A phenylalanine in one of the target's loops is the landmark of this site, which also takes in an isoleucine further along that loop and the side of a helix. The target is a DUF6894 domain-containing protein from Methylobacterium, possibly a single domain of it, and the binder is a nanobody. All structures and outcomes here were computed, and none was checked by experiment.

Target sequence: MPRYFFDTNDGLDFRDHIGCEFRDQAALRRGALKAITGLLAAGSEKCDSYSVVLQVRDEQDETIFVIRSVCQIDIQDKF

Starting nanobody: QVQLVESGGGLVQPGRSLRLSCAASGYPLRLISTAWYRQAPGKQRELVASISQFDQINYADSVKGRFTISRDNGKNTVYLQMNSLKPEDTAVYYCNVAGYDYWGQGTQVTVSS

Predicted starting complex, target first:
Amino acid sequence: MPRYFFDTNDGLDFRDHIGCEFRDQAALRRGALKAITGLLAAGSEKCDSYSVVLQVRDEQDETIFVIRSVCQIDIQDKF
Amino acid sequence: QVQLVESGGGLVQPGRSLRLSCAASGYPLRLISTAWYRQAPGKQRELVASISQFDQINYADSVKGRFTISRDNGKNTVYLQMNSLKPEDTAVYYCNVAGYDYWGQGTQVTVSS
């Protein structure tokens, strides 16, 4: 199965040298969305504004796609 | 900041087993790939086994069938079960999360008759 590398930027650069295998592009997209959603949720537990960029590279070191995400928690005065 | 503490190494005879532990703090291991590496004297550090946030597991050919990596998310700990140990498995074993230049102290495994 093809191997893909998930680089993360949340203020620090993280270059994945291990990678994960995915059968097809639908599985890759689902995996990437699961990965960035988990990172965004964990970071947002401690910050009201948190952003994560996930870059997916193939074995030829070519970028396949990038997911850019932001979570903003706006707390209302009353509650 | 991630802190990684390796333990469980020791001196054992060939054919015996050891279980290494990698306890992490400051980052949940369920969100990132973790790997075990080893470095023998005079050699470069090499990847031994990895487990991803998707539970994908890979082994170096030299340990396949003998070593098992696993993760306990509740304890934020990754393990390496090493069976049928051979003298060529002698090395300092390190764990690390993928892509961060952060290394623990390592744990020495010595396999000698």

Numbering runs sequentially along each chain rather than following an antibody scheme. The landmark is target F14, and the isoleucine is target I18. Mutations were always in the nanobody, and each variant was built on and compared with the baseline, meaning the best design up to that point.

The first variant combined S33D in CDR1 with A98I in CDR3, where both original residues rested against target I18. The calculation strongly disfavored it, and no reliable bound model emerged. A carboxylate beside a hydrocarbon side chain may have been costly, or the isoleucine may have crowded the site, but the two effects could not be separated.

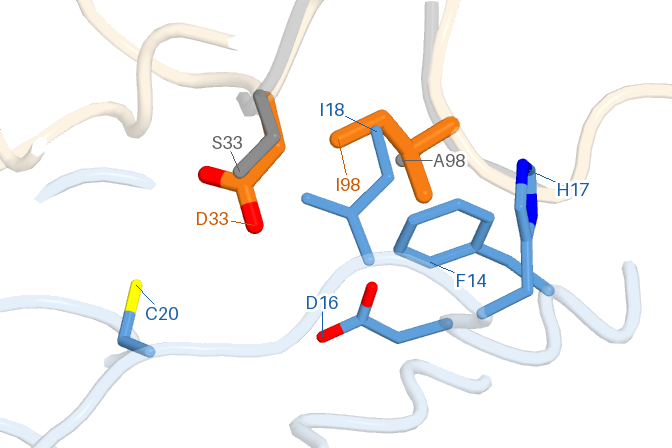
S33D and A98I, laid onto the earlier design's pose, near target F14, D16, H17 and I18, with old side chains gray, new ones orange and target residues blue. Throughout, dashed lines are the polar contacts of just the one model drawn; the text counts only contacts that most of the models share.

Next came L31W in CDR1, with V97I and A98G in CDR3. L31 had touched G38 and L39 on the target helix, V97 had no consistent partner, and A98 had met target I18. The modelled interaction got stronger, and this became the baseline. W31 extended its reach to target K34 and A35, I97 found F14, and G98 only grazed F14 and R15. Binder Y27 also settled against target D10, L12 and L39, while binder S33 and Y100 lost packing on I18 and F14, respectively. Broader nonpolar coverage probably helped, though the credit belonged to the set.

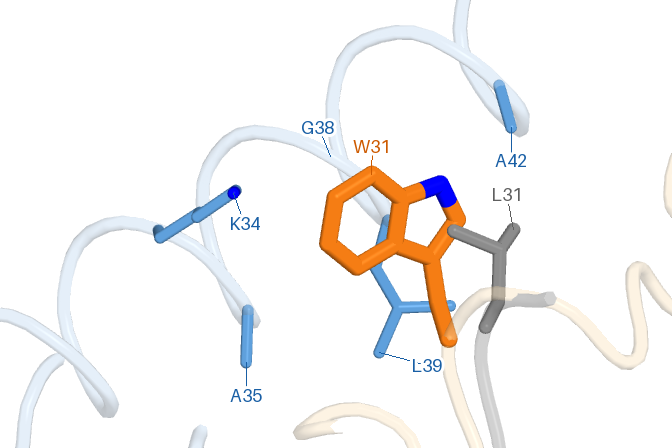
L31W beside target K34, A35, G38, L39 and A42.

S50D and N58D in CDR2 were tried with Y102N in CDR3. S50 had lain against target I18, N58 had brushed R3 and I18, and Y102 had touched F14. This variant scored below the baseline. D58 formed a salt bridge with target R3, but D50 put a charge against I18 and N102 had no lasting contact, although binder Y100 moved from H17 to F14. The ion pair apparently could not offset the other changes.

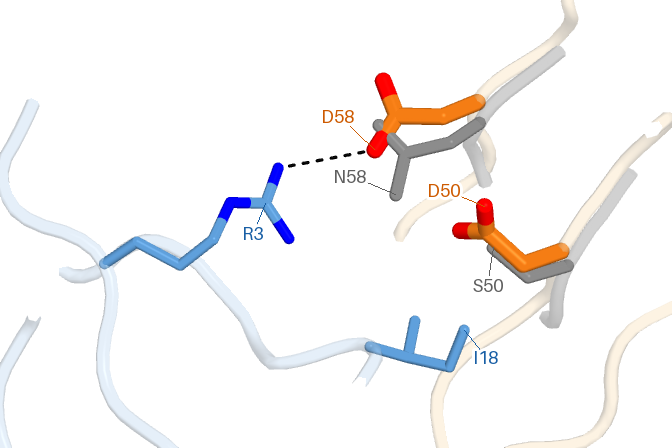
S50D and N58D with target R3 and I18.

Another variant enlarged three side chains through I32W, S50L and F54W. I32 had contacted target F14 and S50 had contacted I18, while F54, in CDR2, sat among F6, C20, F22, G31 and A35. The combination was predicted to be very harmful and gave no trustworthy pose. Overfilling was a plausible cause, particularly in the pocket around binder F54.

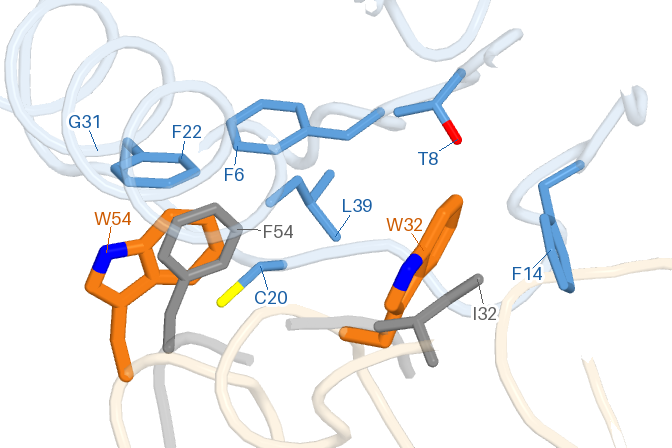
F54W and I32W among target F6, T8, F14, C20, F22, G31 and L39.

S52A removed a single hydroxyl from a CDR2 residue that only skimmed target C20. The modelled interaction got much weaker. A52 actually packed against C20, binder S33 regained I18, and binder F54 exchanged A35 for K34, so the contacts did not explain the loss. The hydroxyl may have supported the shape of the loop.

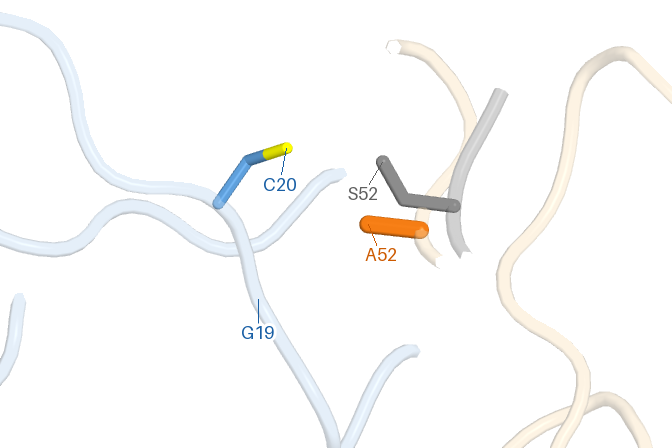
S52A next to target G19 and C20.

G99Y replaced a CDR3 glycine whose backbone was hydrogen-bonded to the backbone of target R15. The calculation disfavored it. The tyrosine lay against target R15 and H17, but the hydrogen bond was gone. Glycine may have allowed a local backbone shape that a bulky residue could not easily keep.

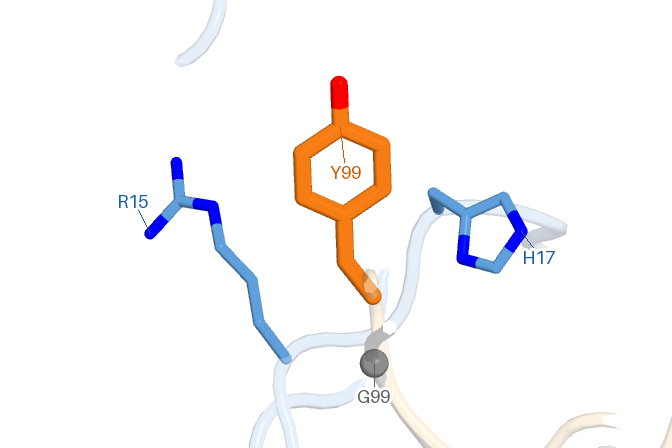
G99Y with target R15 and H17.

With S33Y, a ring replaced a serine that by then made only glancing contact with target I18. The mutation was predicted to be harmless but no help, so the baseline stayed. Y33 reached target D16 and I18, suggesting that there was room for a ring, though filling it was not enough.

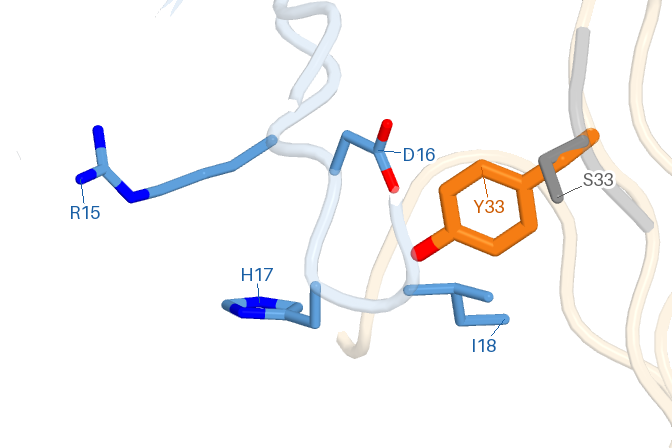
S33Y alongside target R15, D16, H17 and I18.

F54L was paired with G98E. F54 had occupied the pocket formed by target F6, C20, F22, G31 and A35, and G98 had lightly touched F14 and R15. The pair scored far below the baseline, with no dependable complex. Leucine may have underfilled an aromatic pocket, and glutamate may have been unwelcome near target D16. Either could have been responsible.

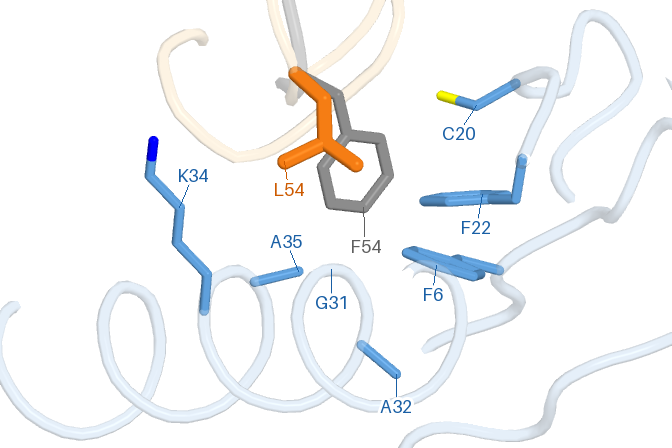
F54L amid target F6, C20, F22, G31, K34 and A35.

W31M, Q53L and Y100N changed one residue in each CDR. W31 had covered target K34, A35, G38 and L39, Q53 had grazed F6 and A35, and Y100 had leaned on H17. Predicted binding became much weaker, and the pose shifted. M31 kept only L39, L53 packed on F6 and A35, and N100 hydrogen-bonded to the backbone of R15. Binder G98 gained a backbone hydrogen bond with target H17, but binder Y27 lost D10 and L39. The new contacts seemed a poor trade for the hold that CDR1 gave up.

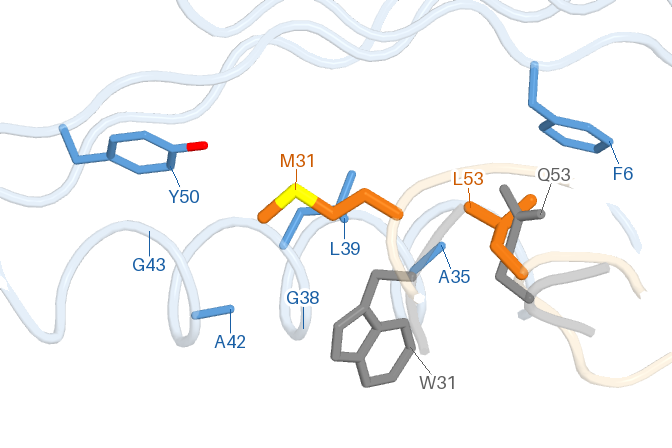
W31M and Q53L near target F6, A35, G38, L39, A42 and Y50.

I32F put a ring at a CDR1 position that packed against target F14. It scored about level with the baseline and was not kept. F32 touched both F14 and L39, and binder V2, S33 and S52 picked up contacts, while binder Y27 let go of L39. Taking over a neighbor's contact may have added little overall.

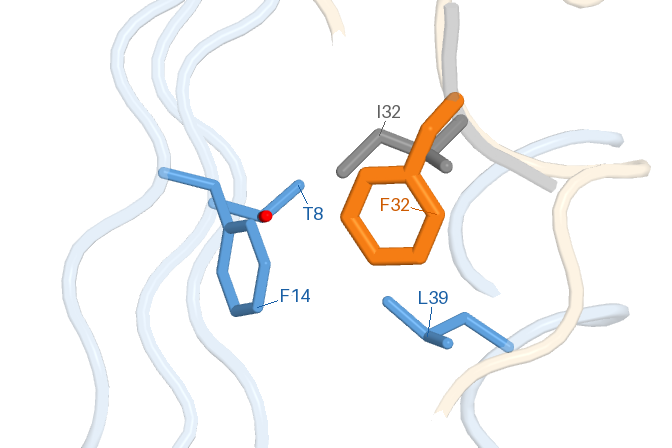
I32F with target T8, F14 and L39.

Y27N altered a CDR1 tyrosine that hydrogen-bonded to target D10 and packed against D10, L12, F14 and L39. The calculation found it very harmful. N27 retained only F14, and gains at binder V2, S33 and S52 did not compensate. Asparagine can form hydrogen bonds, but it probably lacked the reach and surface to span these residues.

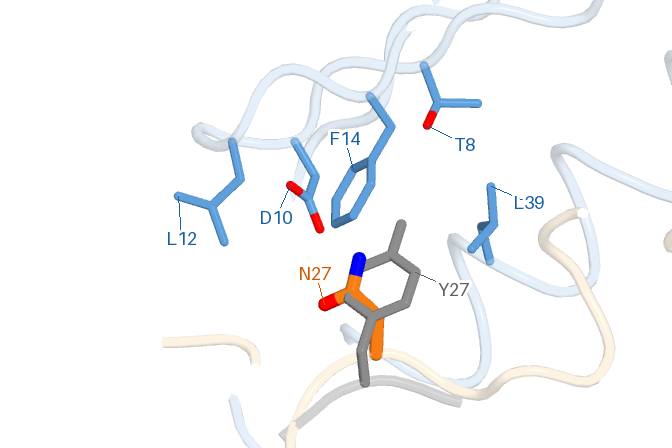
Y27N near target T8, D10, L12, F14 and L39.

The next variant carried W31L, S52N and G98S. W31 had spanned four residues of the target helix, whereas S52 had just brushed target C20, and G98 had brushed F14 and R15. The modelled interaction was essentially unchanged, and the baseline stood. L31 fell back to G38 and L39, S98 made only faint contacts, and N52 packed on C20 and hydrogen-bonded to the backbone of G19. Gains and losses may have cancelled. Set beside S52A, this hinted that position 52 suited a small polar residue.

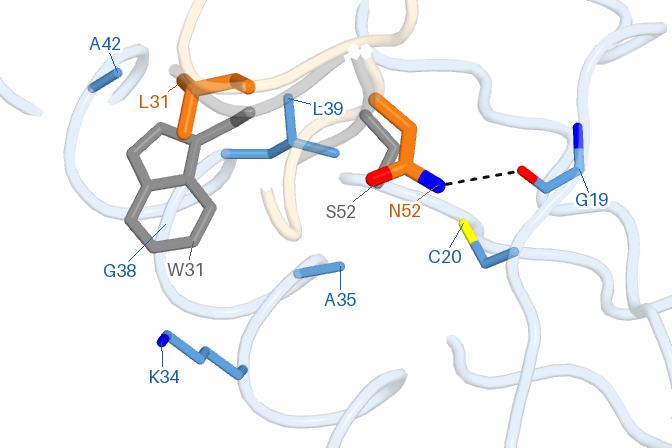
W31L and S52N with target G19, C20, K34, A35, G38 and L39.

S50D then appeared with S52F and G99S. The old serines had touched target I18 and, lightly, C20, while G99 had made the backbone hydrogen bond to R15. This set was heavily disfavored and yielded no credible pose. Charge beside target I18, bulk at binder position 52 and loss of the glycine were all possible causes.

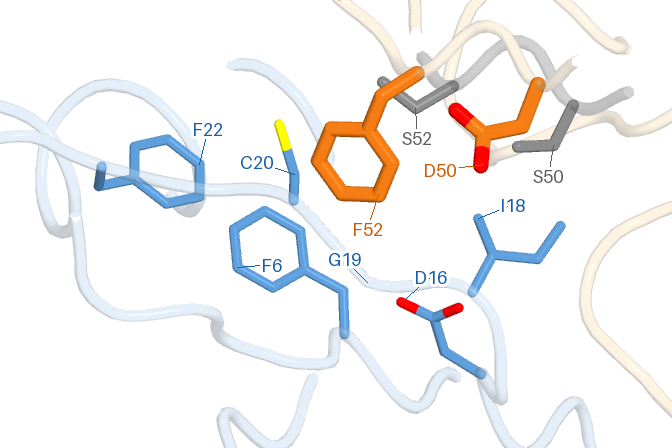
S52F and S50D near target F6, D16, I18, G19, C20 and F22.

S33F and G98L enlarged two residues that had hardly engaged the target, S33 at I18 and G98 at F14 and R15. The pair was predicted to be helpful and became the baseline. F33 lay across target D16, I18, G19 and C20, and L98 across D16, H17 and I18. Binder L47, in the framework, also reached I18, binder I32 reached T8, and binder Y100 moved from H17 to F14. Enclosing I18 likely outweighed the loss of its contact with binder S50 and of the hydrogen bond from binder G99. Neither mutation was tested alone.

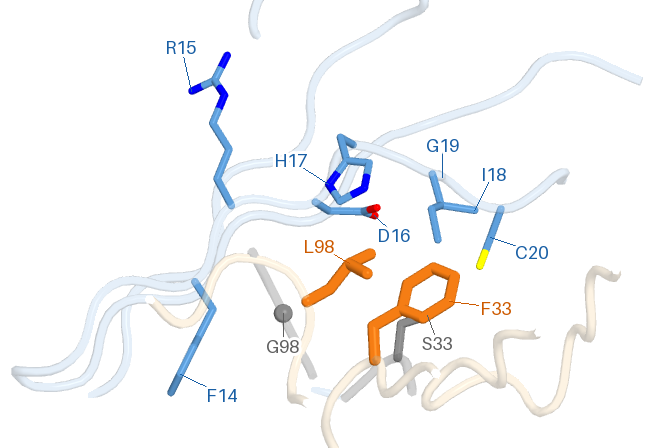
G98L and S33F along the target loop from F14 to C20.

Y27I swapped in a branched hydrocarbon for the tyrosine that bonded to target D10 and also touched L12, F14 and L39. It scored far below the baseline, and no convincing complex was found. Since asparagine had also fared badly here, the position seemed to need tyrosine's combination of a broad ring and a polar tip.

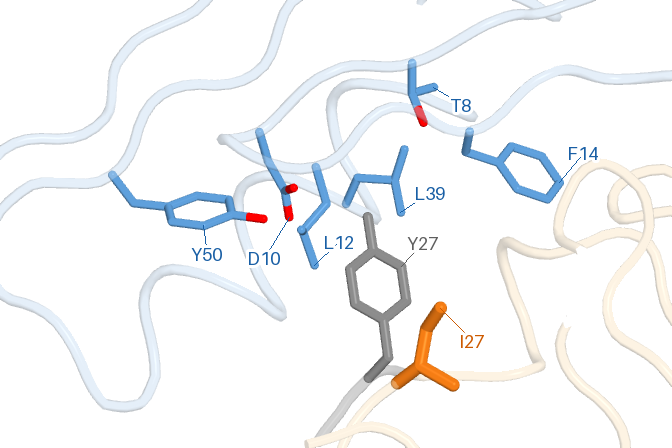
Y27I near target T8, D10, L12, F14, L39 and Y50.

F33H changed the ring that covered target D16, I18, G19 and C20. The calculation favored it, making it the new baseline. H33 packed only against I18, so extra contact was not the explanation. A smaller, more polar ring may have sat more comfortably beside target D16 and the loop backbone.

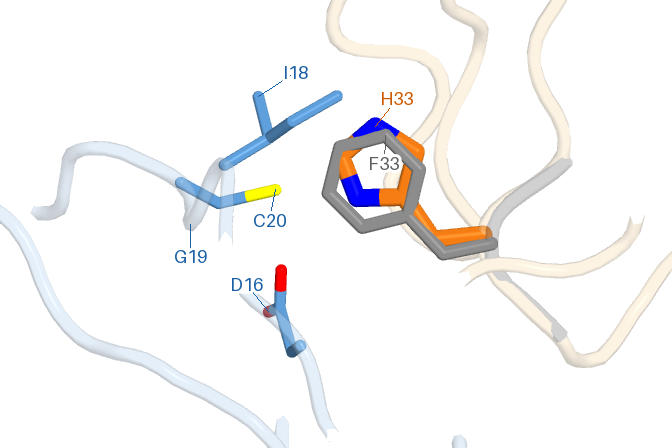
F33H with target D16, I18, G19 and C20.

W31I was combined with I97R, where W31 had rested on target K34, A35, G38 and L39, and I97 on F14. The modelled interaction got weaker. I31 held only G38 and L39, while R97 kept F14 and added a hydrogen bond to T8. Binder Y27 gained A42 but lost packing on D10 and F14, and binder P28 lost L39. A loosened CDR1 may have cost more than the hydrogen bond returned.

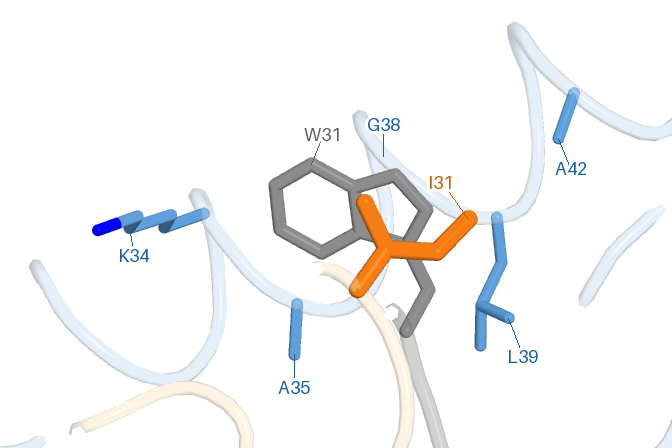
W31I beside target K34, A35, G38, L39 and A42.

Q56K in CDR2 came with Y100W in CDR3. Q56 had packed against target C20 and E21 and hydrogen-bonded to the backbone of E21, and Y100 had touched F14. The variant was strongly disfavored, leaving no reliable pose. Lysine might seem a natural partner for E21, but it may have sacrificed the backbone bond, or the tryptophan may have been too large.

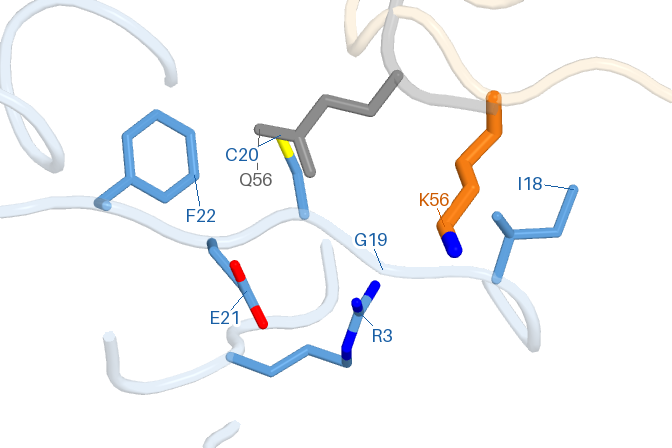
Q56K near target R3, I18, G19, C20, E21 and F22.

The best design overall was the F33H variant, which differed from the start by L31W, S33H, V97I and A98L. It scored far above the starting nanobody, and its interface was predicted with confidence.

Final nanobody: QVQLVESGGGLVQPGRSLRLSCAASGYPLRWIHTAWYRQAPGKQRELVASISQFDQINYADSVKGRFTISRDNGKNTVYLQMNSLKPEDTAVYYCNILGYDYWGQGTQVTVSS

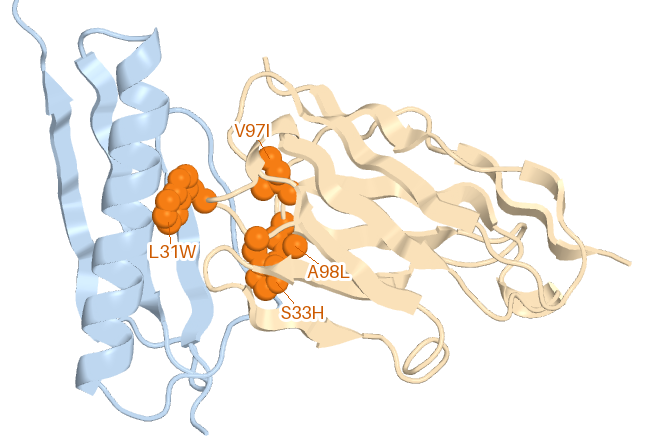
The whole final complex, with the target pale blue, the binder pale orange and the side chains that differ from the start as orange spheres.

The predictions favored a largely nonpolar interface with a few well-placed hydrogen bonds. The clearest preference was for binder Y27, which bridged target D10, L12, F14 and L39. Target F14 was also surrounded by binder I32, I97 and Y100, while target I18 was best served by binder H33 and L98 together with framework L47. Binder W31 gave the widest coverage of the target helix, although leucine was tolerated in one combination. In CDR2, the favored designs kept F54 in the pocket by target F6 and F22, Q56 on the backbone of target E21, and a small polar residue at position 52.

The predictions argued against replacing binder Y27, stripping the hydroxyl from S52 or putting a bulky residue at 99. With less certainty, because those mutations came in groups, they also disfavored resizing binder F54 and placing acidic residues at 33, 50 or 98, near target I18. Extra contacts or a new salt bridge did not by themselves make a design better in the calculation.